Student: The target is the Gp138 family membrane-puncturing spike protein from Lactobacillus, possibly just one domain of it.

Target sequence: MNTKRHLGINFMDEQFPQLLLSRIYCMMIGTVTRFDGEVADVQPAPLQSDDSKRPMIIACPVLKNALIEFNKDGHAIYKPLKAGDKVLLGFHDRDLENYRGQKTYKLATKRMHSINDGIVLGKF

Starting minibinder: SLREEIRRVAREQFERMRREAPGVDVDELTARHADMMLELVERSLGPNPELEDVRGMARVLANLFFRQAAAQ

Backbone model:
């Protein structure tokens, strides 16, 4: 084990800016089961310890970058998610129950760091 | 190495996006975020991840970092 890994861990705990990067610590691969144009239902890829599937995560907000591909000319084009798409989930540290894209929103619960508050960061 | 593959994939993705912000130095952006990307991959996928999962995650992270850099 080299020293850079240990320094990287300390950097992440002490110096790393912004809420977005703290959410990156809790990431998971998943498969889209439904997309309505705004939110996605996602089946987490990691099984539970008894080899059963984890509960599906319903109504994950989707970052705009997850809906954009670049064609061969370098132009961004819209590509909606579809069932079967492999995605990267990031987990928000507060509940997303009332979040619909507004500037601010009122928390509905006291839950924190929950797997149920996933955001689709991008498609693989 | 895993680090080298992450750098390669991230740089490739930055190149695709360069038209959106031509002033972004893709080599500098790759170098700036390489350690962070490696750390995130290792925390999320474990010590011996499947290579295609590493590549996919690197591409997603690169998209996020490029958008941040382009927005200034």
């Amino acid at each position: 084990m080299n020293t850079k890994r240990h320094l990287g861990i300390n950097f992440m705990d002490e110096q790393f800016p912004q809420l977005l990067l703290s959410r990156i610590y809790c990431m998971m691969i998943g498969t889209v089961t439904r997309f309505d144009g705004e939110v996605a239902d996602v089946q987490p890829a990691p099984l539970q310890s008894d080899d059963s599937k984890r509960p599906m995560i319903i109504a994950c907000p989707v970052l705009k970058n997850a809906l954009i591909e670049f064609n061969k000319d370098g132009h961004a084009i819209y590509k909606p998610l579809k069932a079967g798409d492999k995605v990267l989930l990031g987990f928000h540290d507060r509940d997303l129950e009332n979040y619909r894209g507004q500037k601010t929103y009122k928390l509905a619960t006291k839950r924190m760091h929950s797997i149920n508050d996933g955001i689709v960061l991008g498609k693989f | 190495s895993l680090r080298e593959e992450i750098r390669r994939v991230a740089r490739e993705q930055f190149e695709r996006m360069r038209r959106e912000a031509p002033g972004v130095d893709v080599d500098e952006l790759t170098a700036r975020h390489a350690d962070m990307m490696l750390e995130l991959v290792e925390r999320s996928l474990g010590p011996n991840p499947e290579l295609e999962d590493v590549r996919g995650m690197a591409r997603v992270l690169a998209n996020l970092f490029f958008r941040q850099a382009a927005a200034q």

Tutor: Every structure and outcome here is a computed prediction, untested by experiment.

Student: In the binder's third helix, Val60 rests against the target's Leu88, Leu121, Gly122 and Phe124. Does valine 60 to isoleucine improve affinity?

Tutor: Yes, predicted affinity improves greatly, and this becomes the working design. Ile60 keeps those contacts and reaches target Lys123, whose backbone now hydrogen-bonds to binder Arg59. The extra carbon probably fills this hydrophobic patch better.

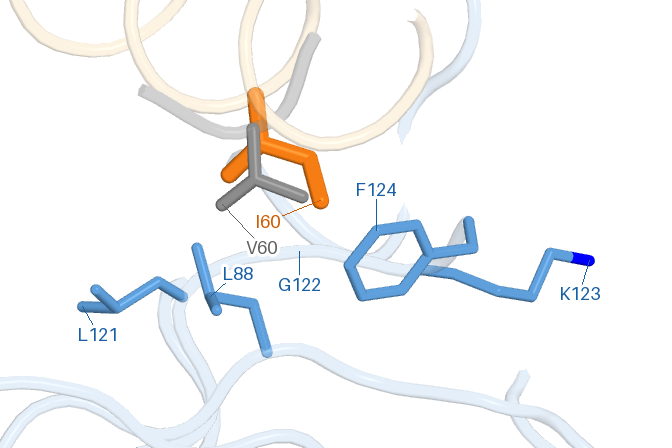
Valine 60 to isoleucine by target Leu88, Leu121 and Phe124, with the old side chain gray, the new orange and target residues blue. In every panel, a dashed line is a polar contact in that particular model; a bond that most other predictions lack is treated as absent in the text.

Student: Given that bond to target Lys123, how is binding affected by arginine 59 to histidine?

Tutor: Negatively, in the prediction, so Arg59 stays. Histidine makes no steady target contact, and is probably too short to reach that backbone.

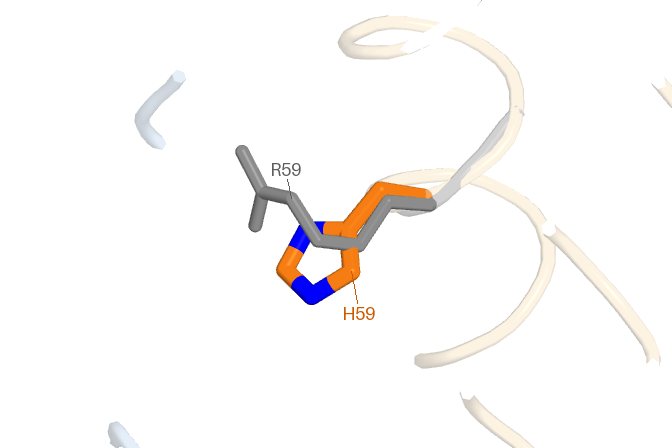
Arginine 59 to histidine, with no target residue near enough to draw.

Student: Asp53, in the same helix, forms a salt bridge with target Lys86. What is the impact of aspartate 53 to phenylalanine?

Tutor: Predicted binding strength falls sharply, and the variant has no reliable placement on the target. Trading lysine's charged partner for a bulky, uncharged ring is the likely cause.

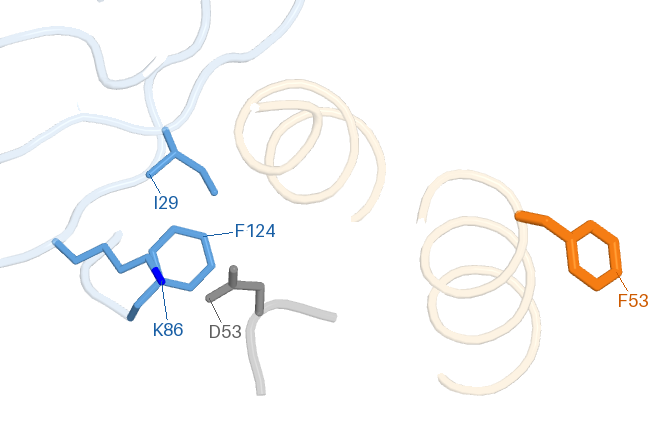
Aspartate 53 to phenylalanine near target Ile29, Lys86 and Phe124.

Student: Ser44, in the second helix, only grazes target Met27. What is serine 44 to asparagine likely to do?

Tutor: Likely enhance binding a great deal, so it joins the working design. Asn44 lies against target Cys26 and Met27 and hydrogen-bonds to the Met27 backbone. The binder shifts, bringing its Phe65 onto target Leu21. The longer amide seems to reach a strand backbone that serine cannot.

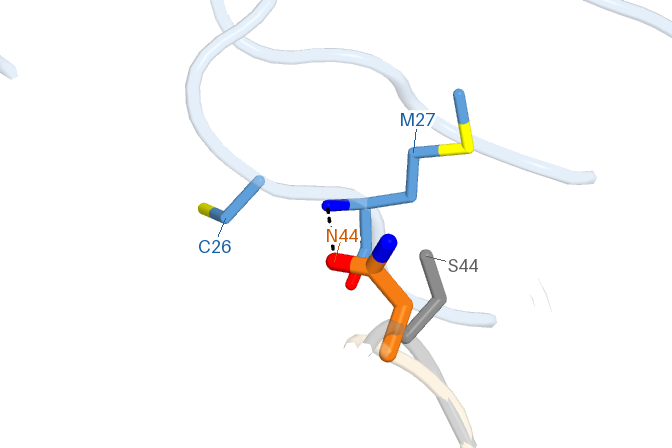
Serine 44 to asparagine beside target Cys26 and Met27.

Student: Leu64, in the third helix, touches target Asn65. What does leucine 64 to isoleucine do to affinity?

Tutor: It leaves predicted affinity about the same, and we keep leucine. Ile64 touches target Leu21 instead, so the similar side chain may just exchange one contact for another.

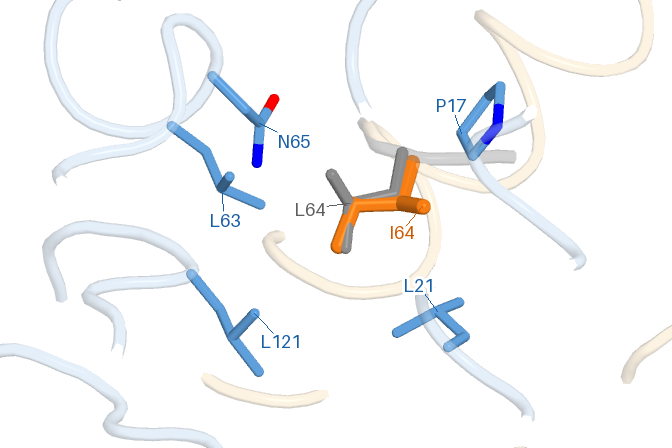
Leucine 64 to isoleucine near target Leu21 and Asn65.

Student: Ile60 contacts target Leu88 and Leu121 through Phe124. With isoleucine 60 to valine, does the variant bind less well than the working design?

Tutor: Yes, it is predicted to bind less well. Valine loses the contact with target Lys123, suggesting that the extra carbon still matters with Asn44 present. Ile60 stays.

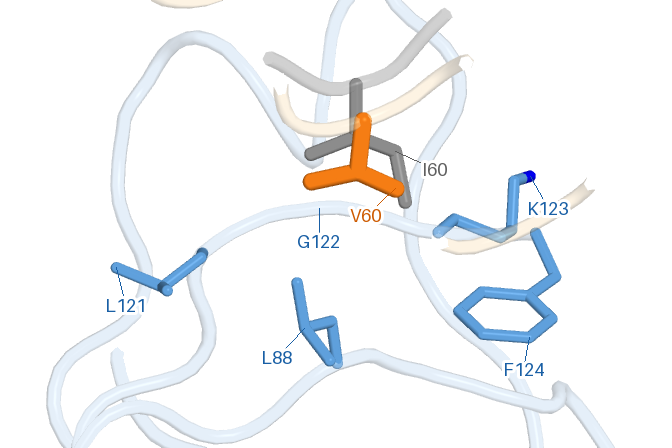
Isoleucine 60 to valine by target Leu88, Lys123 and Phe124.

Student: Met57, in the third helix, leans on target Leu88. Does methionine 57 to proline improve affinity?

Tutor: No, predicted affinity drops steeply, and no dependable binding arrangement emerges. Proline removes a long hydrophobic side chain and lacks the backbone hydrogen a helix needs, so packing and fold may both suffer.

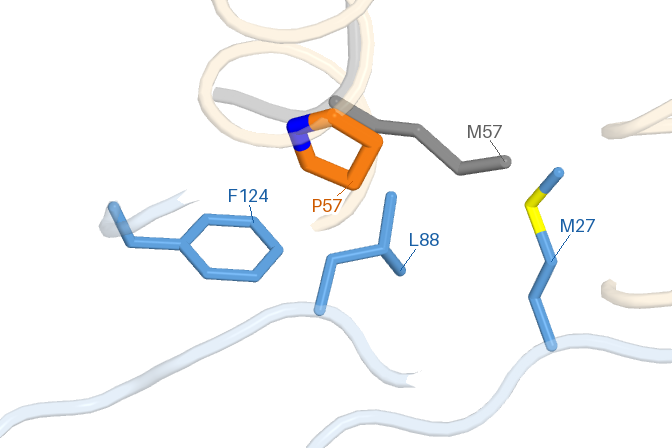
Methionine 57 to proline near target Met27, Leu88 and Phe124.

Student: Met36, in the second helix, just brushes target Leu21. How is binding affected by methionine 36 to tyrosine?

Tutor: Very negatively, by prediction, with the binder's position left uncertain. So faint a contact explains little, though a rigid ring may not fit where flexible methionine does.

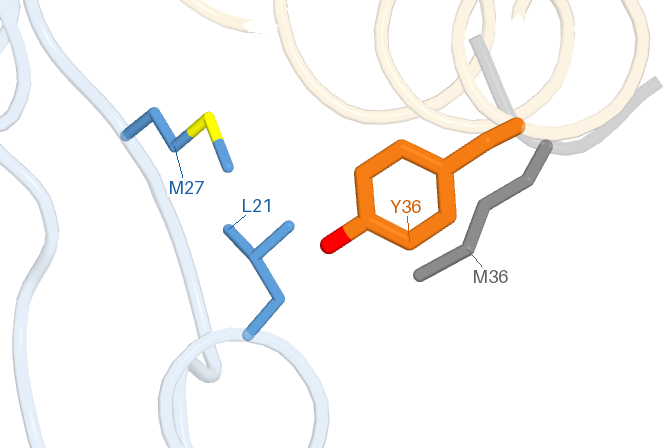
Methionine 36 to tyrosine near target Leu21 and Met27.

Student: The binder's Phe65, in the third helix, sits on target Leu21. What is the impact of phenylalanine 65 to tryptophan?

Tutor: Predicted binding strength is essentially unaffected, so Phe65 stays. The binder shifts and tryptophan only skims target Leu21. The larger ring seems to be accommodated without adding useful packing.

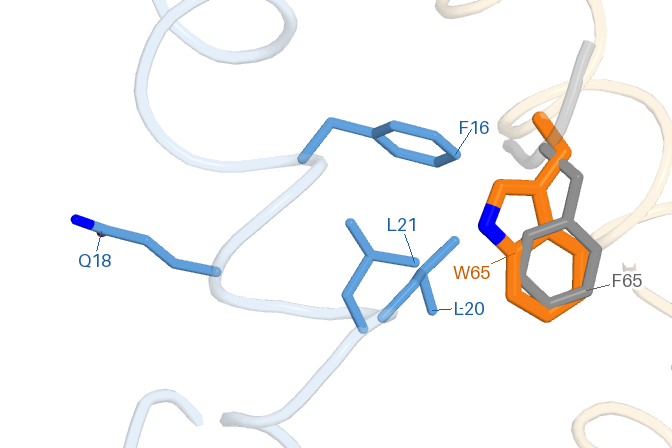
Phenylalanine 65 to tryptophan near target Phe16, Leu20 and Leu21.

Student: Back at Leu64, which touches target Asn65, what is leucine 64 to histidine likely to do?

Tutor: Likely diminish binding severely, and the model finds no convincing placement. Since leucine and isoleucine both serve, this spot near target Leu21 and Leu121 probably prefers an aliphatic side chain to a polar ring.

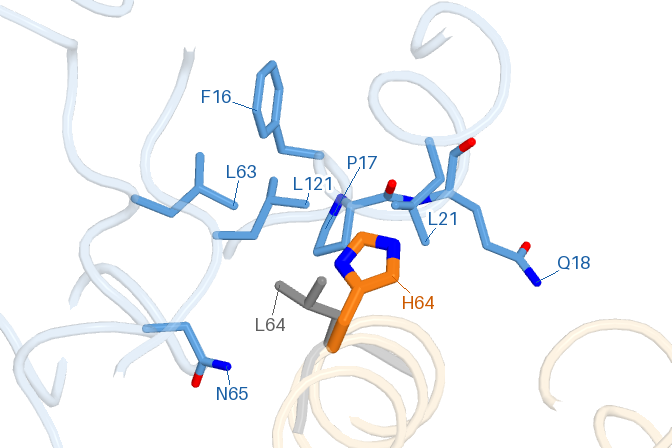
Leucine 64 to histidine among target Leu21, Leu63, Asn65 and Leu121.

Student: Asn44 touches target Cys26 and Met27 and bonds to the latter's backbone. What does asparagine 44 to leucine do to affinity?

Tutor: It reduces predicted affinity drastically, leaving no trustworthy docked position. Leucine is similar in size but its side chain cannot hydrogen-bond, which points to the amide as the useful feature.

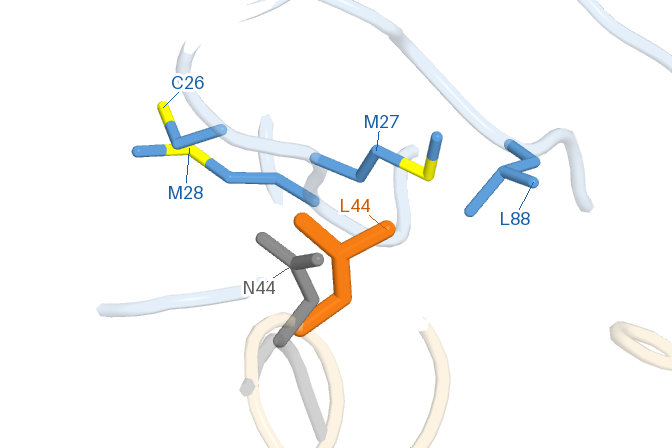
Asparagine 44 to leucine near target Cys26, Met27 and Leu88.

Student: Arg67, late in the third helix, has only faint contact with target Met12 and Asn65. Does the arginine 67 to methionine variant bind less well?

Tutor: No, about as well in the prediction, and we keep arginine. Methionine settles against target Asn65, so the positive charge appears dispensable here.

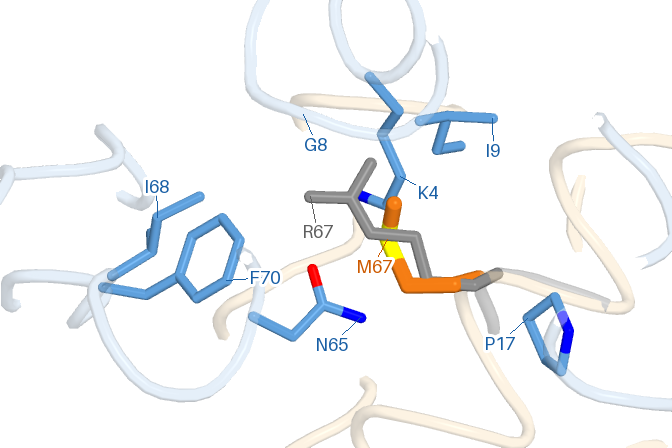
Arginine 67 to methionine near target Asn65, Ile68 and Phe70.

Student: Arg16, in the first helix, grazes target Phe70, Asn71, Lys72 and Gly74. Does arginine 16 to tyrosine improve affinity?

Tutor: No, predicted affinity drops a long way. Tyrosine grazes the same residues, but binder Leu64 loses target Asn65 and binder Phe65 loses target Leu21. The local contacts don't explain it, though the ring may disturb how the binder sits.

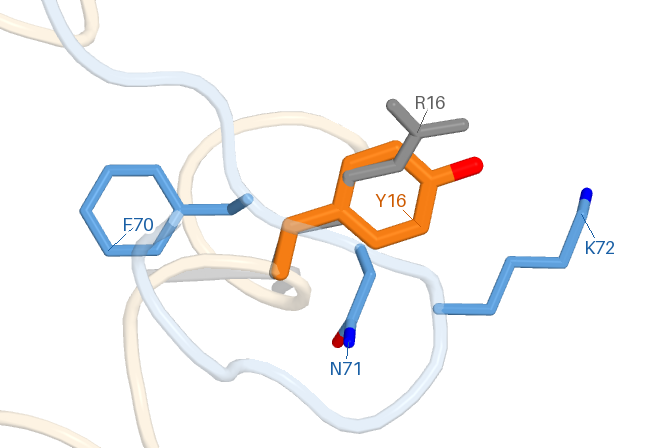
Arginine 16 to tyrosine beside target Phe70, Asn71 and Lys72.

Student: Glu20, a turn further on, rests on target Phe70. How is binding affected by glutamate 20 to isoleucine?

Tutor: It isn't, really, in the prediction, so Glu20 stays. Isoleucine also rests on target Phe70, suggesting that this contact doesn't depend on charge. Binder Arg16 gains a bond to that residue's backbone, while binder Leu64 loses target Asn65.

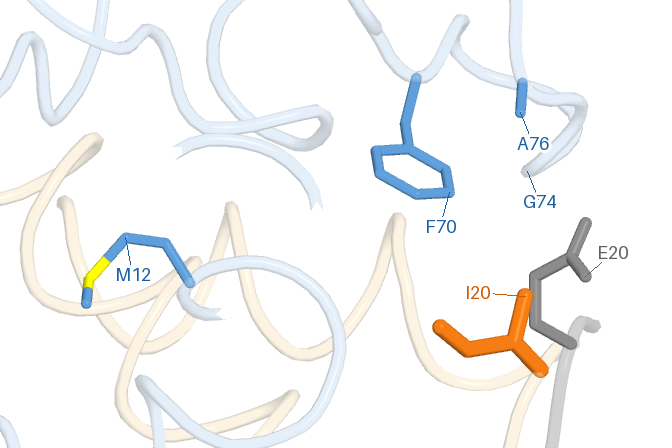
Glutamate 20 to isoleucine near target Met12, Phe70 and Gly74.

Student: At that same contact with target Phe70, what is the impact of glutamate 20 to phenylalanine?

Tutor: Predicted binding strength decreases greatly. The ring touches target Phe70 and Gly74, and binder Arg67 gains a bond to the backbone of target Asp13, so the contacts don't account for the fall. With glutamate and isoleucine both tolerated, bulk is a plausible cause.

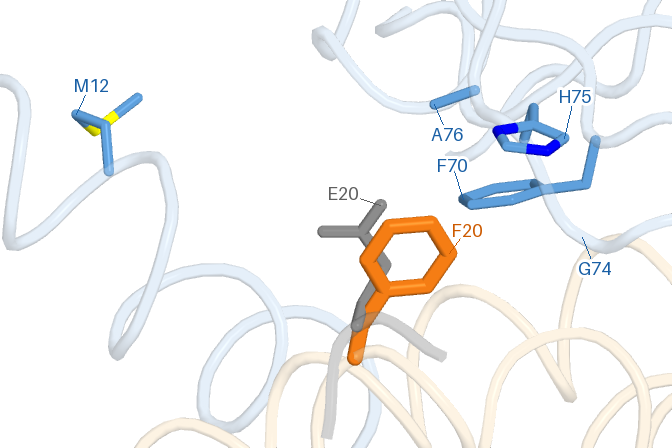
Glutamate 20 to phenylalanine near target Phe70, Gly74 and His75.

Student: Leu40, in the second helix, lies against target Met27. What is leucine 40 to phenylalanine likely to do?

Tutor: Likely diminish binding by a lot. The ring still meets target Met27, and binder Arg16 gains a bond to the target's Phe70 backbone. However, binder Arg59 loses its bond to target Lys123, and binder Leu64 loses target Asn65. The added bulk may nudge the third helix out of place.

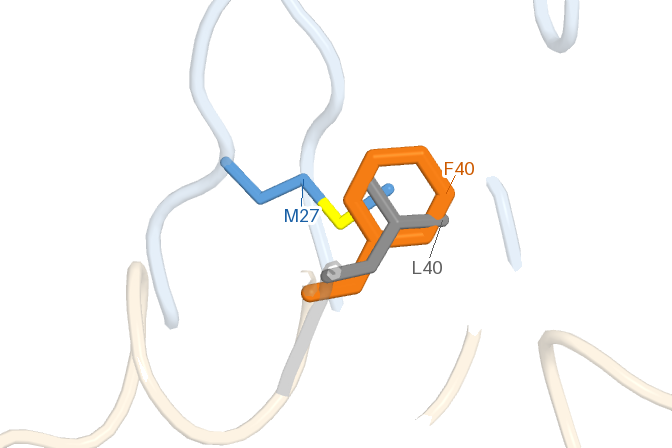
Leucine 40 to phenylalanine beside target Met27.

Student: The binder's Asn63, in the third helix, touches target Asn65. What does asparagine 63 to glutamine do to affinity?

Tutor: It raises predicted affinity and enters the working design. Gln63 hydrogen-bonds to the backbones of target Asn65 and Ile68 and to the Asn65 side chain, and also touches Phe70. Binder Arg16 gains a bond to the target's Phe70 backbone too. One more carbon apparently brings the amide within reach of its partners.

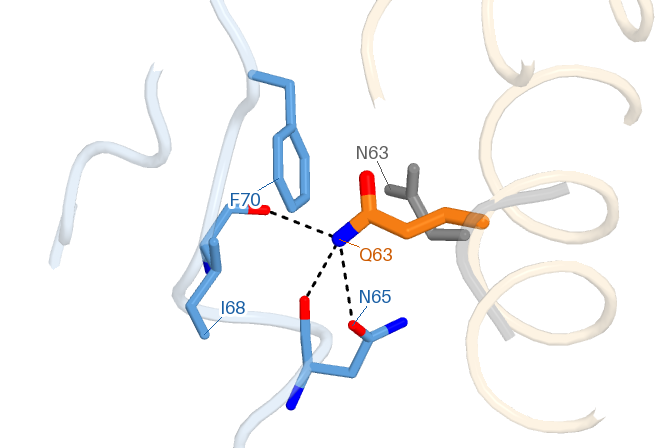
Asparagine 63 to glutamine among target Asn65, Ile68 and Phe70.

Student: Gln63 bonds to target Asn65 and Ile68 and touches Phe70. Does the glutamine 63 to phenylalanine variant bind less well?

Tutor: Yes, it is predicted to bind far less well, so Gln63 stays. The ring still touches target Asn65 and Phe70, but glutamine's hydrogen bonds vanish, as does the one from binder Arg16. Packing alone seems unable to replace them.

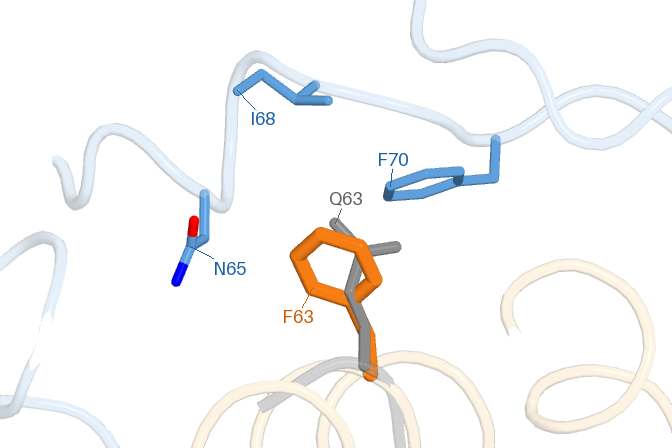
Glutamine 63 to phenylalanine among target Asn65, Ile68 and Phe70.

Student: Which design is best overall?

Tutor: The one carrying three swaps: valine 60 to isoleucine, serine 44 to asparagine and asparagine 63 to glutamine. It is predicted to bind far better than the start, with a confidently modelled interface.

Its sequence: SLREEIRRVAREQFERMRREAPGVDVDELTARHADMMLELVERNLGPNPELEDVRGMARILAQLFFRQAAAQ

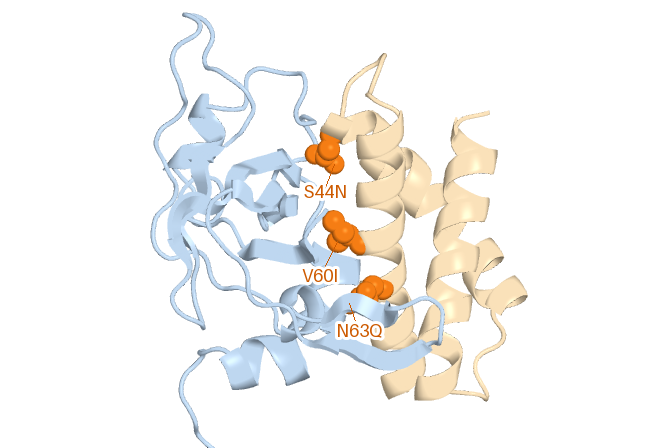
The final complex, with the target pale blue, the binder pale orange and the side chains that differ from the start as orange spheres.

Student: What does this target want from a binder?

Tutor: The predictions favor a hydrophobic center, with binder Ile60 on target Leu88, Leu121 and Phe124, and binder Leu40 and Met57 by target Met27. Around it, they favor polar side chains long enough to reach the target's backbone: Asn44 to Met27, Arg59 to Lys123, and Gln63 to Asn65 and Ile68. They also favor keeping binder Arg16, and Asp53 opposite target Lys86.

Binder position 64 takes leucine or isoleucine, while 20, 65 and 67 each tolerate the occasional substitute without predicted gain. The predictions argue against proline at 57, histidine at 59 or 64, leucine at 44, and aromatic rings at 16, 20, 36, 40, 53 and 63. Each predicted gain comes from a slightly longer side chain of similar character.